The target is a DUF3887 domain-containing protein from Malaciobacter, possibly a single domain of it. The binding site lies mostly on helices, with neighbouring strand and loop residues.

Target sequence: MKKLIYSLLFFAVILNAGMNNNNEIQMQQIKNMSAEEFSRLLASETSKSLPITLDAVTTVIKSIAFGKSVQYYKTLNLEHPRLKEIWDTKKEEFKVALFEQDSKMVCYTELLNYMIVNKNVVLKYFYTDTNHRPLFNYSVEKEDCLKFK

Starting nanobody: QVQLVESGGGLVQAGGSLRLSCAASRRTDGIKSMAWFRQAPGKEREFVAKILWNSGLTTYGDSVKGRFTISRDNAEYLVYLQMDSLKPEDTAVYYCAASDMGFLPPDELLLAYWGQGTQVTVSS

In silico complex, binder last:
Amino acid sequence: MKKLIYSLLFFAVILNAGMNNNNEIQMQQIKNMSAEEFSRLLASETSKSLPITLDAVTTVIKSIAFGKSVQYYKTLNLEHPRLKEIWDTKKEEFKVALFEQDSKMVCYTELLNYMIVNKNVVLKYFYTDTNHRPLFNYSVEKEDCLKFK
Amino acid sequence: QVQLVESGGGLVQAGGSLRLSCAASRRTDGIKSMAWFRQAPGKEREFVAKILWNSGLTTYGDSVKGRFTISRDNAEYLVYLQMDSLKPEDTAVYYCAASDMGFLPPDELLLAYWGQGTQVTVSS
């Protein structure tokens, strides 16, 4: 699963993370960006690869930058029988757990952690169903990543 | 159709270690997460550990944190459970499970495939 594939694509494209992890100069250049510059770059690079299906029920369909925030739009296929049952019976618990999962993925990514904690970048997640109806949203912010120290 | 086969169970003394393996009967790009559950006689099935296939994110049941480690071999679609500092309370049948969804929460409703289980017995 690549639930935060947009973060992985950013690392692959900008840092050559899949091919070269000793790119200190490029890392420092990115760390020197403003939150707004970083957010525009991340949204732009992520958008080149969208839409991306992450698993049987999750597709990332859009990414845009707003100031210091990067917004990600994901669809959930609530017609999948097992996900539908969770949604019908354990919706709030599932939303909380998904927030924790998204937060862990982002906060354990060194570059994203730096930009969120030190530059106040915000990642916003908008979940919709396959008919584009809003389901819920949340943000991953500095305080969320500080919990993983 | 995916079948999961556990191996590596057996008898071990308290304080000892075992490594469980879980293999899919065939490779499939549709598996996005894999987990271990266990069930002792007369008890409800208990979550042990889960790993997301692509990211490698993991989560553990409270009773095994710090003692058990889940890991994966992406190329072979294998999942391992390294069990250290074993206690008699860890005695159970251990089940491998998998899902086509990449969600870390350990809810059994999210799991599509289950193995037959392997017995682990920890003697005092």

Numbering is sequential along each chain, not by an antibody scheme. The binder touches the target mainly through its CDR3 loop, helped by CDR2. All mutations are in the binder, and each variant is built on and compared with the incumbent, the best design so far. Structures and binding effects alike come from computation, not measurement.

## Variant 1

Problem: Does the Asp100Val, Met101Asn, Ala112Glu variant retain less affinity than the starting design?

Solution: Yes, far less is predicted. In CDR3, Asp100 originally makes a backbone hydrogen bond with target Ala56, while Met101 rests against target Val57, His80 and Arg82. The variant cannot be placed reliably, so the cause is unclear.

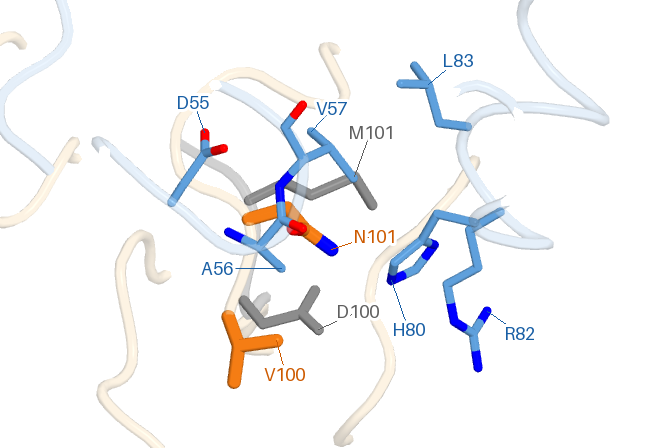
Met101Asn and Asp100Val overlaid on the earlier pose near target Ala56 and His80, with old side chains gray, new ones orange and target residues blue. Each close-up shows one of several predicted models, with close polar atoms joined by dashes; only those that persist from model to model count as bonds in the text.

## Variant 2

Problem: Would a variant with Leu109Arg and Leu111Met lose grip on the target?

Solution: No, its predicted grip tightens, making it the incumbent. Arg109 keeps leucine's contacts with target Glu85 and Ile86, adding a salt bridge to Glu85 and a hydrogen bond to target Thr89. These plausibly outweigh repulsion from nearby target Lys90. The backbone bond to target Arg82 passes from binder position 111 to 110.

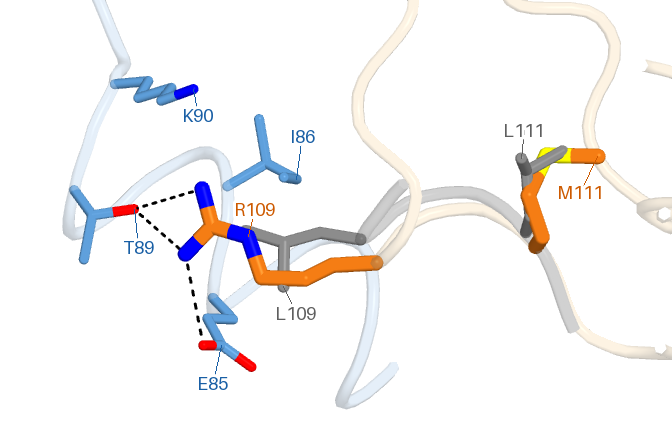
Leu109Arg and Leu111Met with target Glu85, Thr89 and Lys90.

## Variant 3

Problem: Should I expect Leu104Ala and Leu110Thr to leave binding intact, or change it?

Solution: Expect a change for the worse. Binder positions 104 and 110 lose their backbone hydrogen bonds to target Gln101 and Arg82, respectively. The larger leucines may help hold CDR3 where those bonds can form.

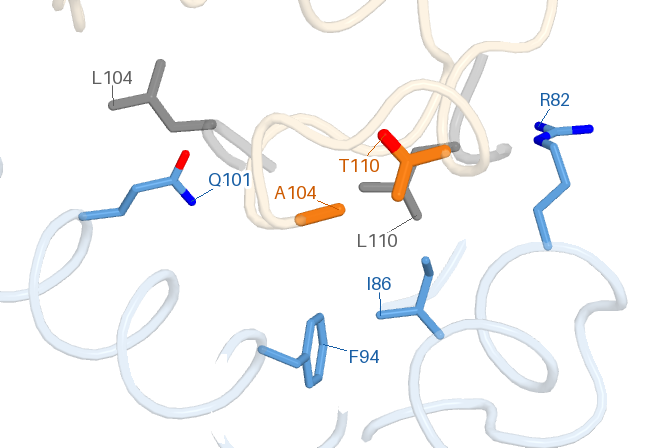
Leu110Thr and Leu104Ala with target Arg82 and Gln101.

## Variant 4

Problem: Is it true that Ser99Gly and Asp100Glu would leave binding unaffected?

Solution: No, predicted binding drops. Glu100 preserves the incumbent's salt bridge to target Arg82 and adds a hydrogen bond to target His80. However, the binder shifts and sheds some CDR2 contacts, perhaps because of the longer acid or the flexible glycine.

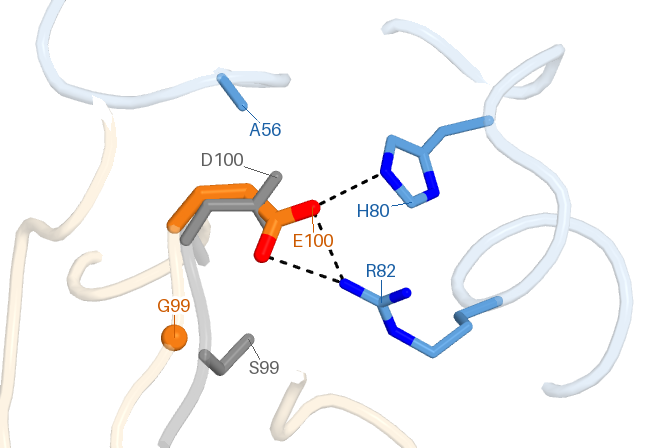
Asp100Glu and Ser99Gly with target Ala56, His80 and Arg82.

## Variant 5

Problem: How do Ser55Trp, Gly56Tyr and Arg109Met affect the bound state?

Solution: Its modelled stability is about the same, so the incumbent stays. In a shifted pose, CDR2's Trp55 leaves target Met105 for target Leu15, Asn16 and Ala17, while Tyr56 finds no lasting partner. Met109 gives up arginine's polar bonds but also its charge repulsion. Gains and losses may cancel.

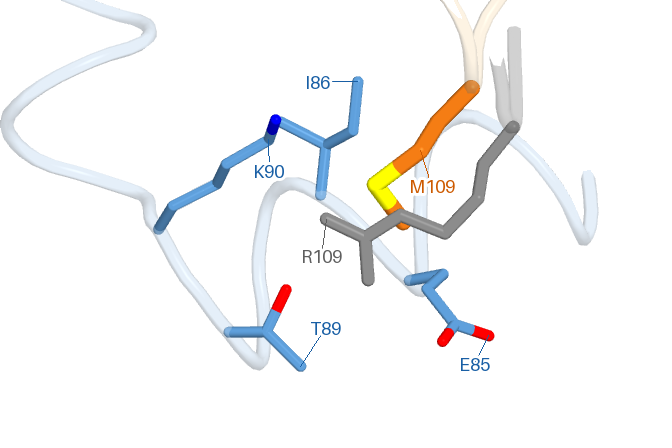
Arg109Met with target Glu85, Thr89 and Lys90.

## Variant 6

Problem: Does the Asn54Phe, Leu104Val, Leu110Phe variant retain less affinity than the incumbent?

Solution: Yes, computed affinity falls sharply. Val104 keeps its backbone bond, and Phe54 makes no steady contact. Phe110 spreads over target Arg82, Leu83, Ile86 and Phe94 but loses the backbone bond to Arg82. The pose shifts, suggesting the ring may be too bulky here.

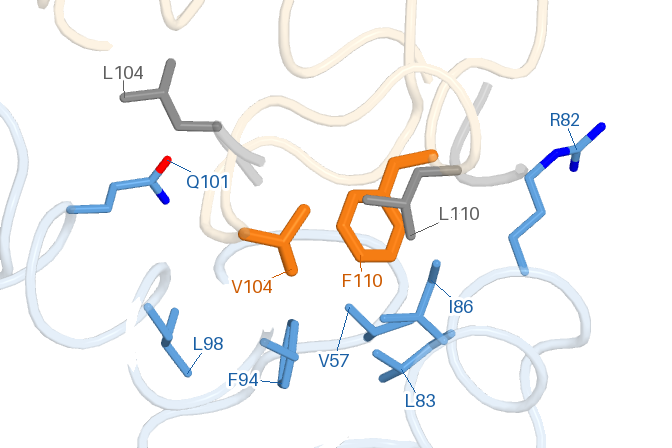
Leu110Phe and Leu104Val with target Arg82, Ile86 and Gln101.

## Variant 7

Problem: With Gly102Tyr and Phe103Leu, would the binder lose grip?

Solution: Yes, its modelled grip loosens. Phe103 sits in a hydrophobic patch of target Val57, Leu76, Leu83, Phe94 and Leu98, whereas leucine reaches only Leu98. Tyr102 keeps glycine's backbone bonds and leans on target Leu54 and Asp55, apparently too little compensation.

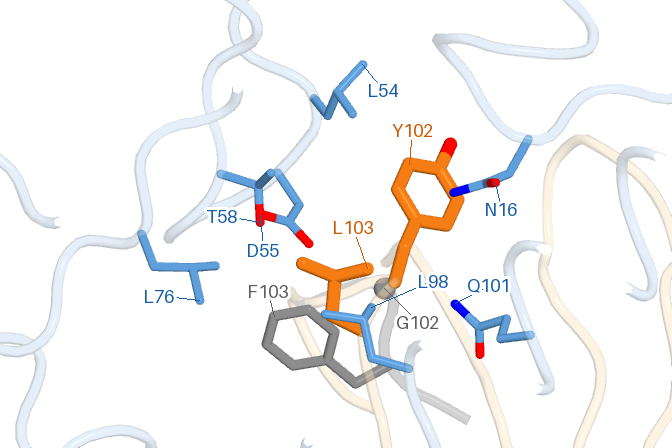
Phe103Leu and Gly102Tyr with target Leu54, Asp55 and Leu98.

## Variant 8

Problem: Should Gly56Ser and Asp100Asn leave binding intact, or change it?

Solution: They change predicted binding for the worse. Ser56 makes no lasting contact. Neutral Asn100 still holds target Ala56 but loses the salt bridge to target Arg82, and the binder shifts. The missing charge is a likely cause.

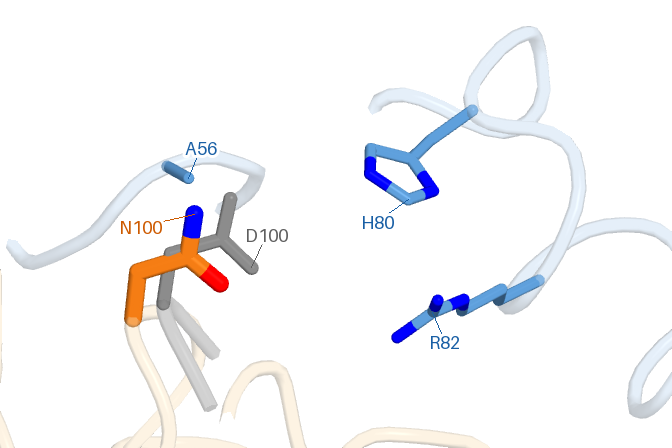
Asp100Asn with target Ala56 and Arg82.

## Variant 9

Problem: Is it true that Asp100Ala, Phe103Ile and Leu104Ile would leave binding unaffected?

Solution: No, predicted binding drops steeply. No dependable pose emerges to explain why. Alanine cannot pair with target Arg82 as aspartate does, and isoleucine may fill the hydrophobic patch less well than Phe103.

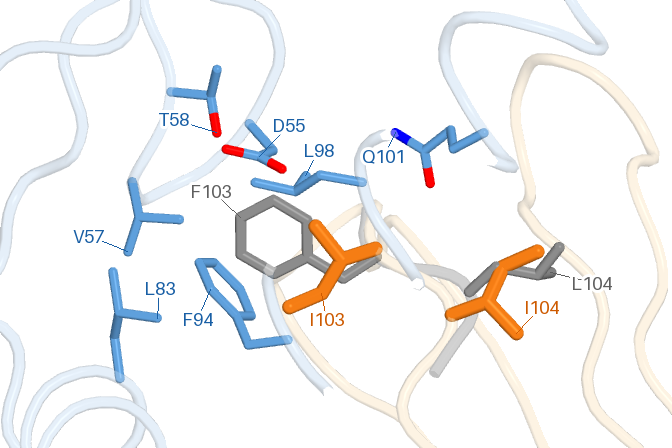
Phe103Ile and Leu104Ile with target Val57, Phe94 and Gln101.

## Variant 10

Problem: What impact do Leu57Met, Phe103Leu and Asp107Pro have on the bound state?

Solution: It is strongly destabilised in the prediction, and the binder's placement is uncertain. In the incumbent, Leu57 lies against target Lys104, Met105 and Tyr108, and Asp107 forms a salt bridge with target Lys90. Removing that acid may compound the loss of the Phe103 ring.

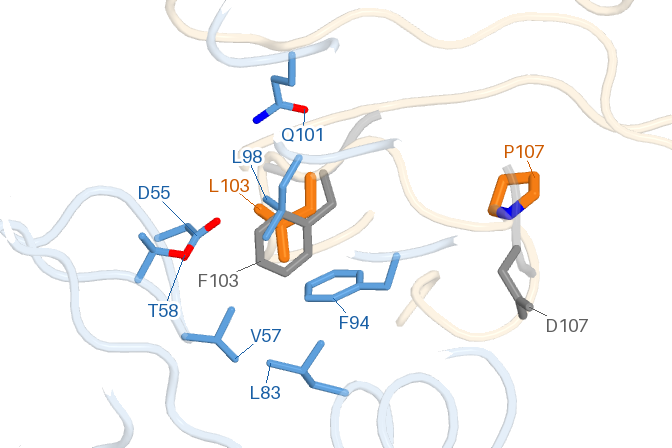
Phe103Leu and Asp107Pro with target Val57, Phe94 and Leu98.

## Variant 11

Problem: Does the Leu52Met, Phe103Tyr, Leu110Ile variant retain less affinity than the incumbent?

Solution: No, it is predicted to hold more and becomes the incumbent. The pose shifts: the more polar Tyr103 moves to target Leu54, Asp55 and Met105, while binder Leu104 takes over target Val57 and Leu83. Met52 trades target Gln101 for Met105, and Ile110 keeps the backbone bond to target Arg82. No single mutation can claim the gain.

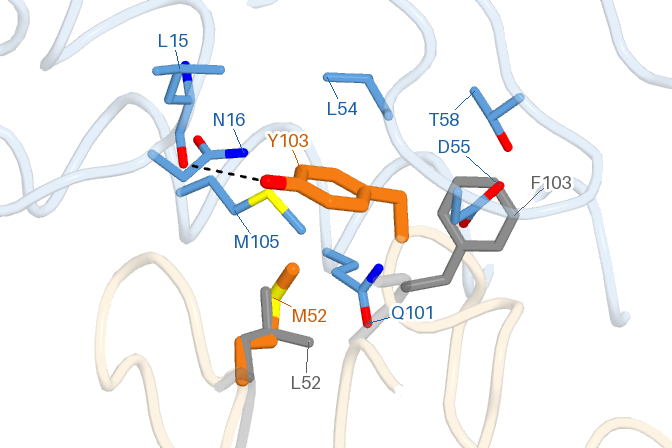
Phe103Tyr and Leu52Met near target Leu54, Asp55 and Met105, with the old binder overlaid on the new pose.

## Variant 12

Problem: If the Pro106Leu, Arg109Lys variant were made, would it lose grip?

Solution: Yes, its predicted grip loosens greatly. Lys109 forms a salt bridge with target Glu85 but lacks arginine's contacts with target Ile86 and Thr89. Pro106 only grazes the target, yet its rigidity may shape CDR3, since binder Leu104 loses its backbone bond to target Gln101.

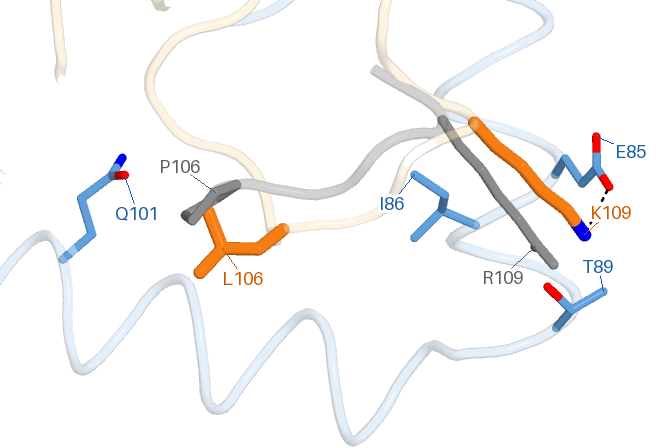
Arg109Lys and Pro106Leu with target Glu85, Thr89 and Gln101.

## Variant 13

Problem: Should I expect Asn54Ser, Asp100Glu and Asp107Glu to preserve binding, or change it?

Solution: Expect it to worsen. Both longer acids keep their salt bridges, and Glu100 reaches target His80, though Glu107 slips off target Ile86. Ser54 has no steady partner. With other contacts gained elsewhere, the interface does not clearly explain the decline.

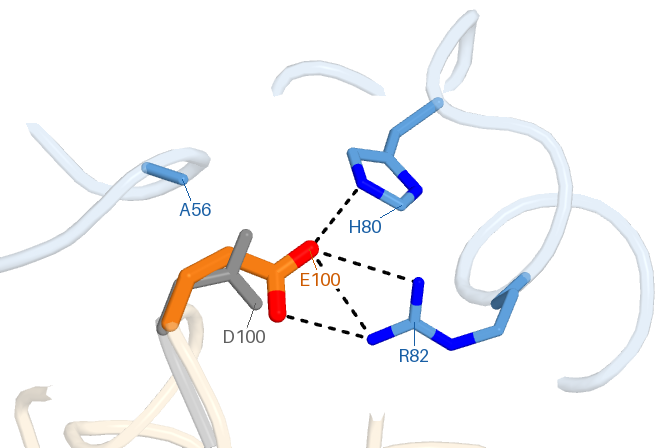
Asp100Glu with target Ala56, His80 and Arg82.

## Variant 14

Problem: Would Asp100Arg, Pro105Tyr and Pro106Ser leave binding unaffected?

Solution: No, computed binding falls heavily, with no trustworthy pose. Arg100 puts a positive charge where aspartate pairs with target Arg82, which probably causes repulsion. Replacing both prolines may also slacken CDR3.

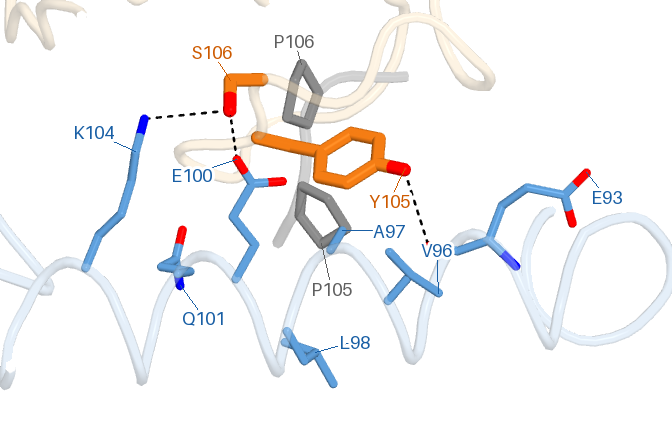
Pro105Tyr and Pro106Ser with target Ala97, Leu98 and Gln101.

## Variant 15

Problem: How would you characterise the impact of Met52Leu, Tyr103Phe and Pro105Phe on the bound state?

Solution: The modelled complex is stabilised, giving a new incumbent. The reversions return Leu52 to target Gln101 and Phe103 to the hydrophobic patch. Pro105 touches target Phe94, Ala97 and Leu98; Phe105 gives up Leu98 but extends to target Ile86, Lys90 and Glu93. This broader coverage of the helical surface plausibly helps, though it is not tested alone.

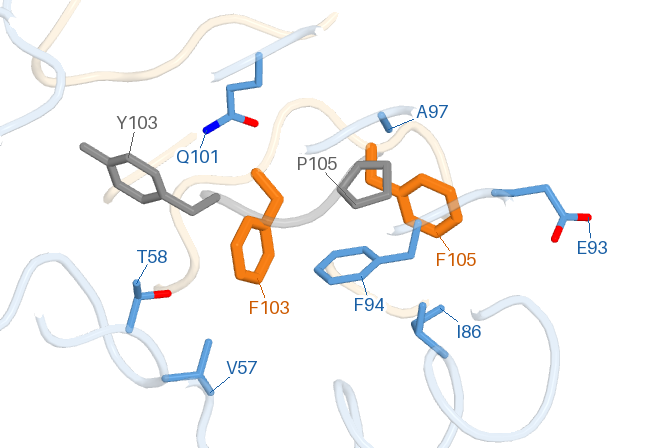
Tyr103Phe and Pro105Phe near target Val57, Ile86 and Phe94, with the old binder overlaid on the new pose.

## What the target wants

Variant 15 is the best overall, with a confidently modelled interface and far better predicted binding than the start. It carries Pro105Phe, Leu109Arg, Leu110Ile and Leu111Met.

Final sequence: QVQLVESGGGLVQAGGSLRLSCAASRRTDGIKSMAWFRQAPGKEREFVAKILWNSGLTTYGDSVKGRFTISRDNAEYLVYLQMDSLKPEDTAVYYCAASDMGFLFPDERIMAYWGQGTQVTVSS

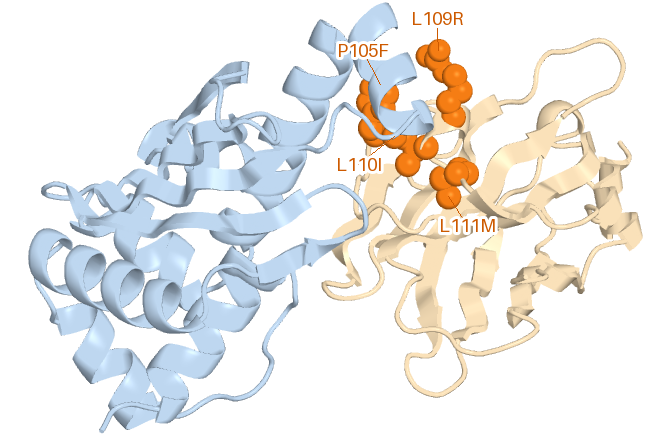
The final complex, with the target pale blue, the binder pale orange and side chains that differ from the start as orange spheres.

The predictions favor a CDR3 that covers the target's hydrophobic surface and pairs with the surrounding charges. Because mutations come in groups, each preference is an inference. Aromatic rings suit binder positions 103 (phenylalanine or tyrosine) and 105 (phenylalanine), supported by leucine at 104 and leucine or isoleucine at 110. Binder Asp100, Asp107 and Arg109 complement target Arg82, Lys90 and Glu85, respectively, while the loop's backbone bonds to target Asp55, Ala56, Arg82 and Gln101.

The predictions disfavor variants that replace binder Asp100, even with glutamate, remove the ring at 103, put threonine or phenylalanine at 110, or lose Pro106. Extra contacts alone do not guarantee better predicted binding, so preserving the loop's shape appears as important as adding to its reach.